Q: Which surface of the target does the binder cover? The target is an HPr domain-containing protein from Candidatus Omnitrophota, and the binder is a nanobody.

Target sequence: MSKKVIVEVVIKNPQGLHARPAAMFVQIASKYNSNIALQKGEERVNGKSIMGILTLGIEQNAKVVLEADGDDAAEVVTELTQLLTKESME

Starting nanobody: EVQLVESGGGLVQPGGSLRLSCAASGFPIDLYGISWVRQAPGKGLEWIGRIDIFGTTDYNPSLKSLVTISRDNSKNTLYLQMNSLRAEDTATYYCARIFILIVEIKRYVYDYWGQGTTVTVSS

The predicted pose of the binder on its target:
């Protein structure tokens, strides 16, 4: 049984989705079985690919679409949204 | 704390117009998709429409010609303009903040709701 969910997110992380936040995103995404995509404008990448994520060049306050398809789709988007909207770095 | 507060409801005559407001606090109104939803007495919830984080609106096809959703970011407020009102438009009107779209069933999951404002269309 496949579930596809979409979340519209404004990136609040001060460093956007570069370096450490990008690595954390991929680490979280890789824990789940769902296929994950991240889209900025017309550019869409695999959310489990560190190179894909870095290629998007996502800065703070960027508007992105997070998509997950699989049995754990709701769970993964919930955790990823928390990372993307967090205003502080660890 | 996140809050949504609807206002502008009341008694209106058939054929009249009304503008409802949804004041947001605790978050900027343009960072989330927001829906308007209504519930007529004794009925289930009916989706009216939404505005997304890009400013694009989408409406229930059966209501599209009668309603307009707009947003004023400087007032952190969402509006629902309703025209040519009929008795069947009598309902409690809610704004709700979108969290997730479930694509297969075309349903939104909302994480915050307003308390509602009541519109009565009667002579």
């Amino acid at each position: 049984m496949s579930k596809k969910v979409i979340v519209e997110v404004v990136i609040k992380n001060p460093q956007g989705l570069h370096a450490r936040p990008a690595a954390m995103f991929v680490q979280i995404a890789s824990k789940y079985n769902s296929n994950i995509a991240l889209q900025k404008g017309e550019e869409r990448v695999n959310g489990k690919s560190i190179m894909g994520i870095l290629t998007l060049g996502i800065e703070q306050n960027a508007k992105v679409v997070l998509e997950a398809d699989g049995d754990d789709a709701a769970e993964v988007v919930t955790e990823l949204t928390q990372l993307l909207t967090k205003e502080s770095m660890e | 704390e996140v809050q949504l507060v609807e206002s502008g409801g009341g008694l209106v005559q058939p054929g009249g117009s009304l503008r409802l407001s949804c004041a947001a606090s605790g978050f900027p109104i343009d960072l989330y998709g927001i829906s308007w939803v209504r519930q007529a007495p004794g009925k289930g919830l009916e989706w009216i429409g939404r505005i997304d984080i890009f400013g694009t609106t989408d409406y229930n096809p059966s209501l599209k010609s009668l309603v307009t959703i707009s947003r004023d970011n400087s007032k952190n407020t969402l509006y629902l303009q309703m025209n040519s009102l009929r008795a069947e438009d009598t309902a409690t009107y809610y704004c709700a903040r979108i969290f997730i779209l479930i694509v297969e069933i075309k349903r939104y999951v909302y994480d915050y709701w307003g308390q509602g404002t009541t519109v009565t269309v009667s002579s």

A: It covers mainly strands, around target residues Lys3 to Val10, Lys63 and Val65, plus a helical patch at Val77 and Thr78. The nanobody's CDR3 pairs with the backbone of target Lys4 and Ile6, CDR2 sits by Glu8 and Lys63, and CDR1 reaches Val10. Numbering is sequential along each chain. All structures and outcomes here are computed, not measured.

Q: Is the first step, arginine in place of the binder's Val103, good or bad for binding?

A: Bad, by prediction. This CDR3 valine lies against target Lys4 and Ile6 and shares a backbone hydrogen bond with Lys4. Arginine leaves no reliable pose, perhaps because it brings positive charge beside that lysine.

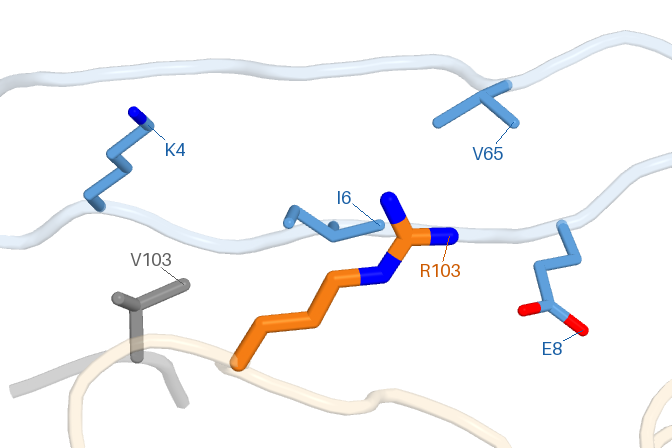
Arginine (orange) in place of Val103 (gray), with target Lys4, Ile6, Glu8 and Val65 (blue). These views use one predicted model apiece and draw its polar contacts as dashes; the text follows the consensus of the predictions, so the two can differ.

Q: Does tyrosine in place of Leu101 make a better binder?

A: Yes, a far better one in the predictions. Both CDR3 residues touch target Ile6 and hydrogen-bond to its backbone, so the contacts alone don't explain the gain, though a broad ring may cover Ile6 more fully. This becomes the best design so far.

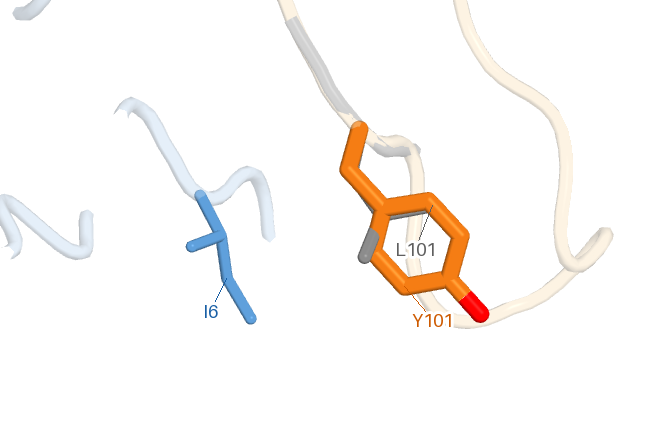
Tyrosine in place of Leu101, beside target Ile6.

Q: How does arginine in place of Ile102 alter recognition of the target?

A: Predicted recognition worsens sharply. The isoleucine only grazes target Lys4 and Val5, yet with arginine the binder cannot be placed confidently. Repulsion from Lys4 or a change in CDR3's shape may be responsible.

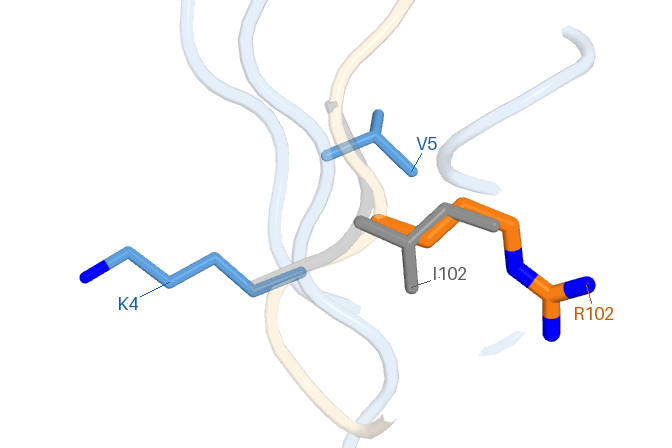
Arginine in place of Ile102, near target Lys4 and Val5.

Q: Is tryptophan in place of Ile100 likely to strengthen binding?

A: No, it is predicted to weaken it. The CDR3 isoleucine rests on target Val5 and Val77. Tryptophan keeps both and adds Val7 and Ala74, but the binder's Phe99 loses target Thr78, suggesting that the bulky ring displaces its neighbour.

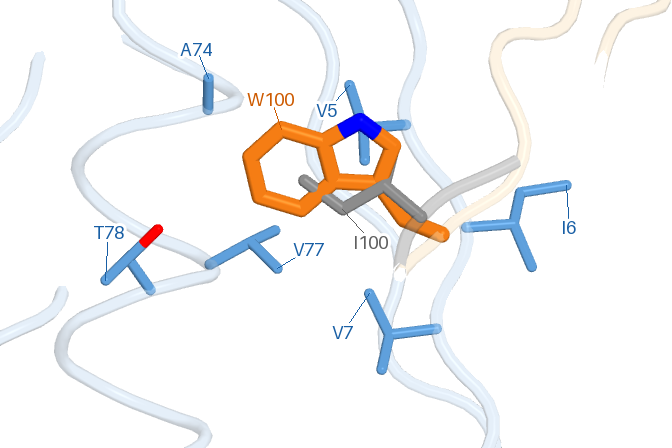
Tryptophan in place of Ile100, with target Val5, Val7, Ala74, Val77 and Thr78.

Q: Good or bad for binding: lysine in place of Tyr101?

A: Very bad, as modelled. Tyrosine covers target Ile6, whereas lysine yields no dependable complex. A flexible, charged side chain is probably a poor partner for that nonpolar surface.

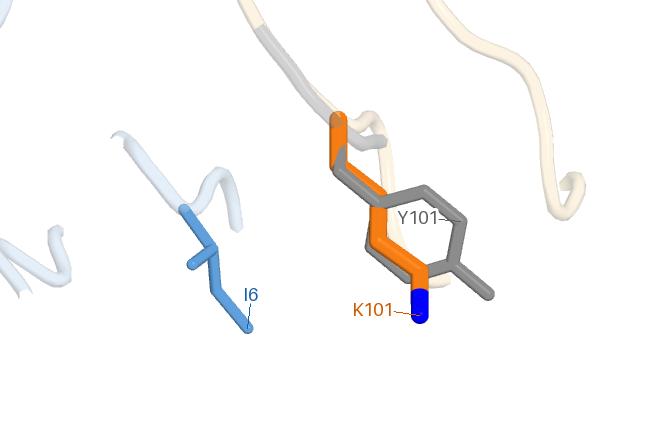
Lysine in place of Tyr101, beside target Ile6.

Q: Does glutamate in place of Ile53 beat the best design so far?

A: No, it is computed to be a much poorer binder. This CDR2 isoleucine nestles against target Glu8, Val9, Val10 and Lys63, with a backbone hydrogen bond to Lys63. Glutamate gives no convincing pose, plausibly because it would bury a charge near Glu8.

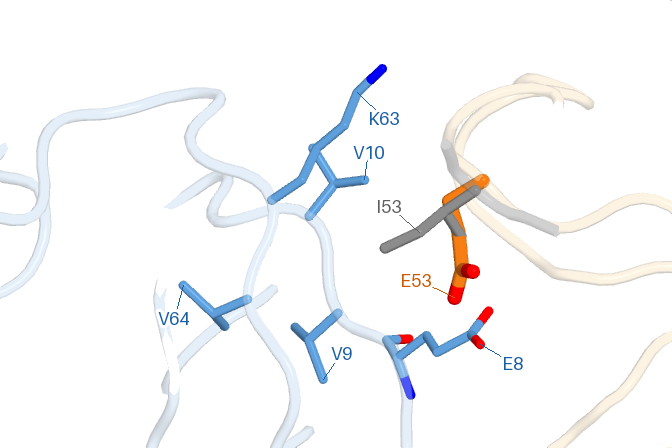
Glutamate in place of Ile53, with target Glu8, Val9, Val10 and Lys63.

Q: What does the opposite charge, lysine in place of Ile53, do to recognition?

A: Modelled recognition again worsens greatly, and the binder's position becomes uncertain. Since both charges fare badly, the site between target Glu8 and Lys63 seems to need nonpolar packing.

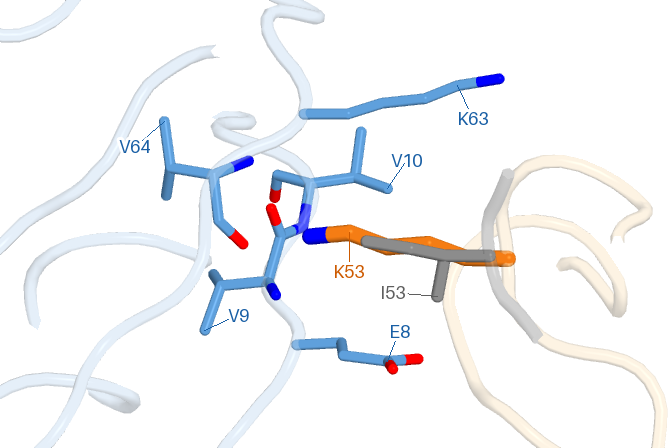
Lysine in place of Ile53, with target Glu8, Val9, Val10 and Lys63.

Q: Is leucine in place of Phe99 likely to tighten binding?

A: No, weaker binding is expected. The CDR3 ring leans on target Thr78 in the helix, while leucine only brushes Val7, perhaps lacking the reach. The binder's Leu31 also loses a contact with target Lys12.

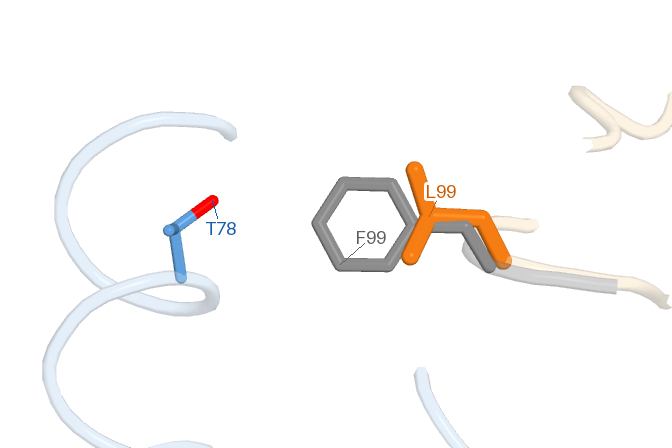
Leucine in place of Phe99, near target Thr78.

Q: Is tyrosine in place of Phe54 good or bad?

A: Bad, the predictions say. The CDR2 phenylalanine lies across target Lys63 and Val65. Tyrosine keeps Lys63 and hydrogen-bonds to its backbone but gives up Val65, apparently a poor trade.

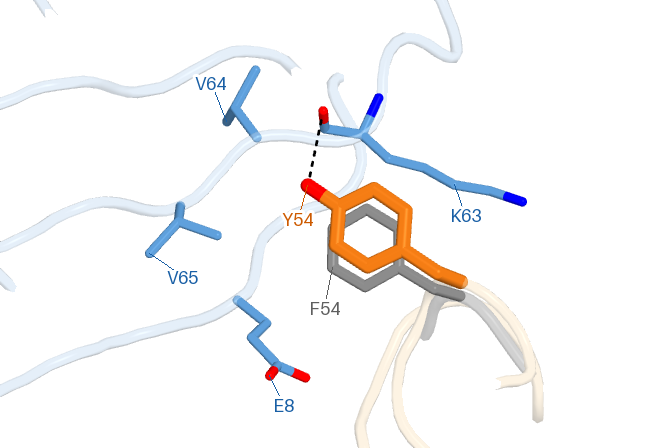
Tyrosine in place of Phe54, with target Glu8, Lys63 and Val65.

Q: Is the binder better with both tryptophan in place of Phe54 and leucine in place of Tyr101?

A: No, it is predicted to be poorer. Tryptophan keeps target Lys63 and Val65 and adds Glu8, while leucine keeps the Ile6 contacts. The earlier comparison at position 101 makes losing tyrosine a plausible cause, but tryptophan's own effect is not isolated.

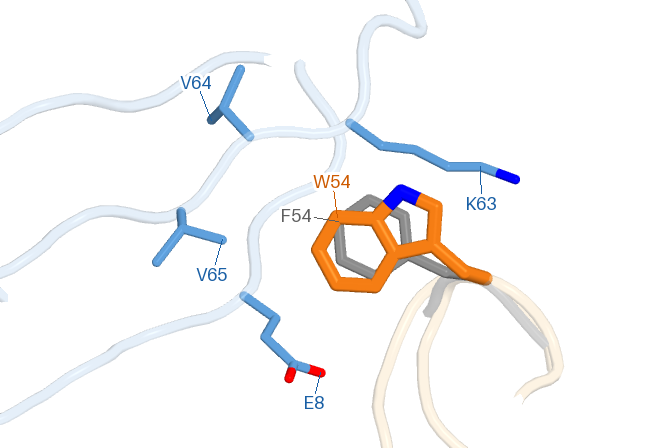
Tryptophan in place of Phe54, with target Glu8, Lys63 and Val65.

Q: How does proline in place of Ile102 affect recognition?

A: Computed recognition is far worse, with no trustworthy pose. Although the isoleucine hardly meets the target, both its neighbours hydrogen-bond to the target's strand. Proline's constrained backbone may distort that pairing.

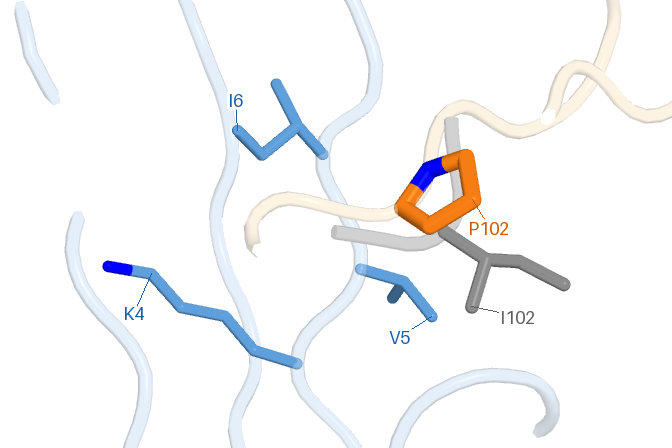
Proline in place of Ile102, with target Lys4, Val5 and Ile6.

Q: Is serine in place of Asp52 likely to strengthen binding?

A: Yes, that is the prediction. The CDR2 aspartate holds a negative charge close to target Glu8, and neutral serine, which only skims it, presumably relieves the repulsion. Glu8 also gains a backbone hydrogen bond with the binder's Ile53 and packing from Phe54. This mutation is kept alongside Tyr101.

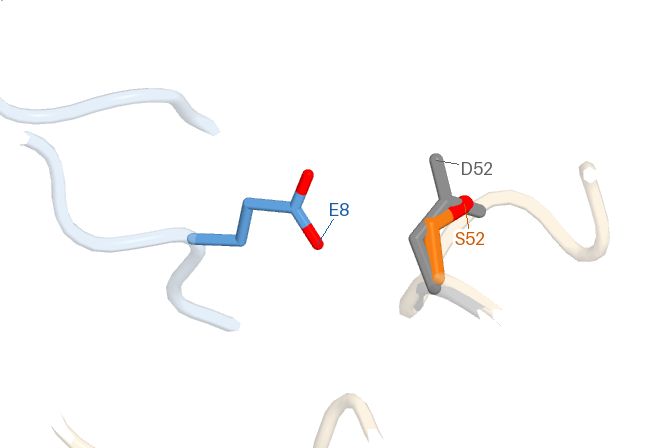
Serine in place of Asp52, near target Glu8.

Q: With Ser52 present, is tyrosine in place of Phe54 good or bad?

A: Still bad, as computed. Phenylalanine now touches target Glu8, Lys63 and Val65, while tyrosine retains only Lys63. The added hydroxyl may shift the ring off its seat.

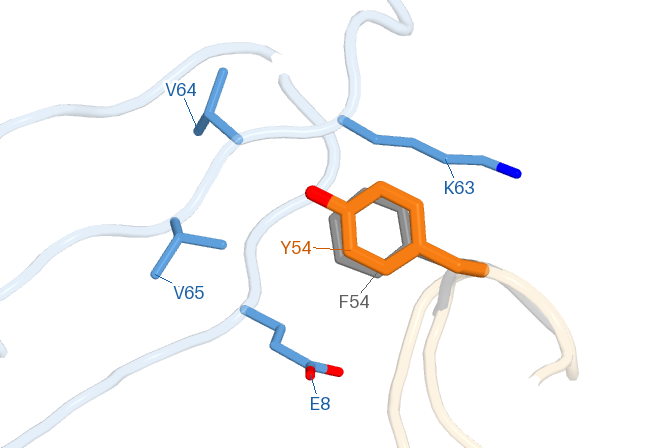
Tyrosine in place of Phe54, with target Glu8, Lys63 and Val65.

Q: And does lysine in place of Ile53 make a better binder in this setting?

A: No, a far poorer one by prediction. Isoleucine has backbone hydrogen bonds to target Glu8 and Lys63 as well as its packing, and lysine again leaves the complex unresolved. Removing the neighbouring aspartate seems to make a charge no more welcome here.

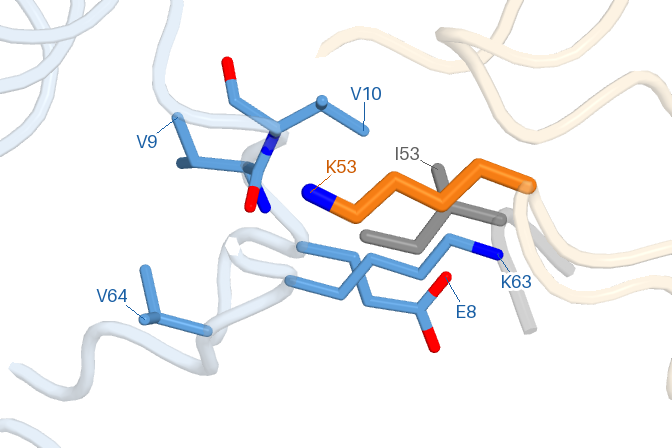
Lysine in place of Ile53, with target Glu8, Val9, Val10 and Lys63.

Q: How does recognition change with isoleucine in place of Leu31 plus valine in place of Tyr101?

A: It is predicted to worsen greatly. In CDR1, leucine touches target Val10 and Lys12, but isoleucine reaches only Val10. The new valine keeps the packing and backbone bond with target Ile6. This step alone cannot divide the loss between the mutations.

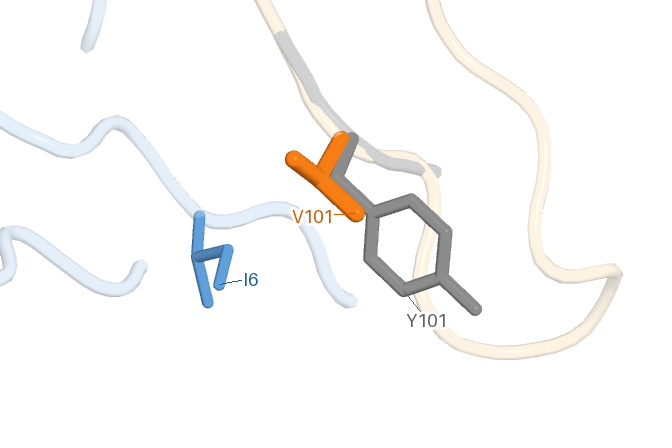
Valine in place of Tyr101, beside target Ile6.

Q: Would tyrosine in place of Val103 strengthen binding?

A: No, it is expected to weaken it. Tyrosine preserves the backbone bond and packing with target Lys4 but loses Ile6. Compact valine, which suits strand geometry, probably fits better between the two.

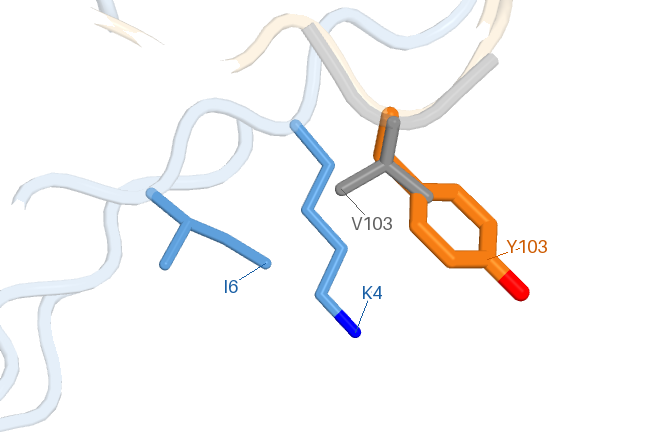
Tyrosine in place of Val103, with target Lys4 and Ile6.

Q: Good or bad: proline in place of Phe54?

A: Very bad, according to the predictions, and no clear binding arrangement emerges. Proline removes the ring that covers target Glu8, Lys63 and Val65, and it may also bend CDR2.

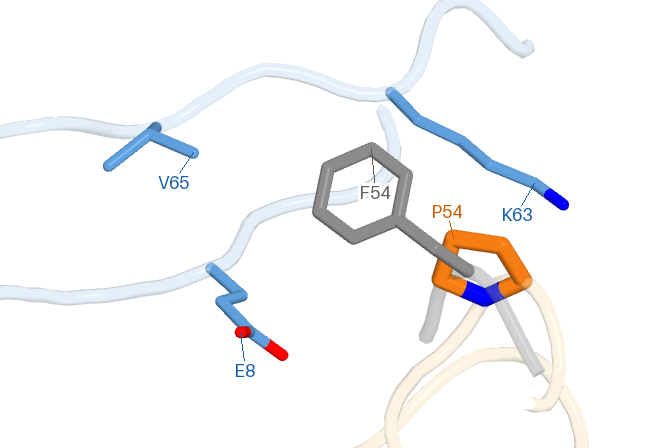
Proline in place of Phe54, with target Glu8, Lys63 and Val65.

Q: Does valine in place of Tyr101, on its own, improve on the best design so far?

A: No, it is modelled as a far poorer binder, this time without a reliable pose. The mutation is therefore damaging even with Leu31 intact. Valine may be too short to cover target Ile6 as tyrosine does.

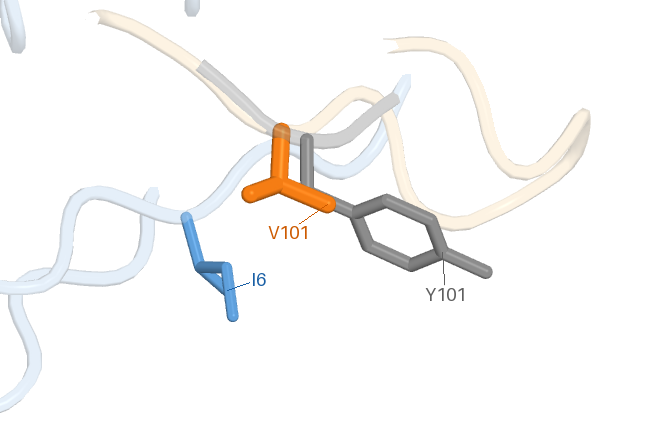
Valine in place of Tyr101, beside target Ile6.

Q: How do glutamate in place of Leu31 and glutamate in place of Ile105 together alter recognition?

A: Predicted recognition improves, and both are kept. Glu31 retains leucine's contacts with target Val10 and Lys12 and adds a salt bridge to Lys12. In CDR3, Ile105 has no consistent contact, while Glu105 lightly touches target Lys3. Both put negative charge near lysines, so either or both may help.

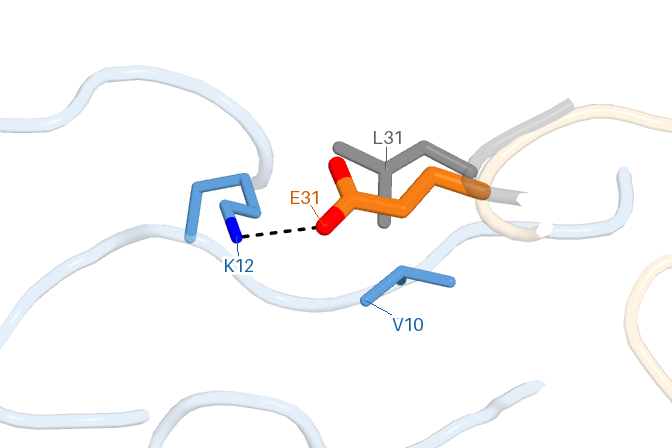
Glutamate in place of Leu31, with target Val10 and Lys12.

Q: Which design comes out best overall?

A: The one carrying Glu31, Ser52, Tyr101 and Glu105. It is predicted to be far better than the start, with a confidently modelled interface.

Its sequence: EVQLVESGGGLVQPGGSLRLSCAASGFPIDEYGISWVRQAPGKGLEWIGRISIFGTTDYNPSLKSLVTISRDNSKNTLYLQMNSLRAEDTATYYCARIFIYIVEEKRYVYDYWGQGTTVTVSS

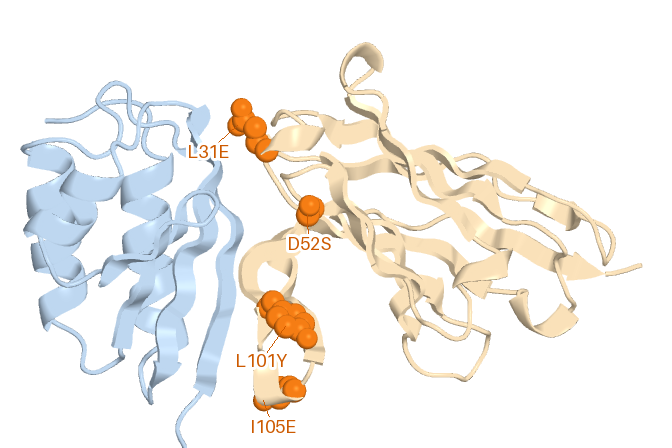
The whole final complex, with the target pale blue, the binder pale orange and side chains that differ from the start as orange spheres.

Q: What does this target want from a binder?

A: The predictions favor a CDR3 that pairs with the backbone of target Lys4 and Ile6, using a broad tyrosine at binder position 101 and a compact valine at 103, with isoleucine between them. Toward the target's helix, they prefer the binder's aromatic Phe99 to leucine, and its moderately sized Ile100 to tryptophan.

In CDR2, they favor nonpolar Ile53 and Phe54, and a small neutral residue at 52 beside target Glu8, which forms a salt bridge with the binder's Arg50. Glutamates at binder positions 31 and 105, near target Lys12 and Lys3, are favored as a pair.

On the binder, they argue against either charge at 53, positive charges at 101 through 103, proline at 54 or 102, valine at 101, and tyrosine at 54 or 103. An added contact or hydrogen bond may not pay if it costs existing packing.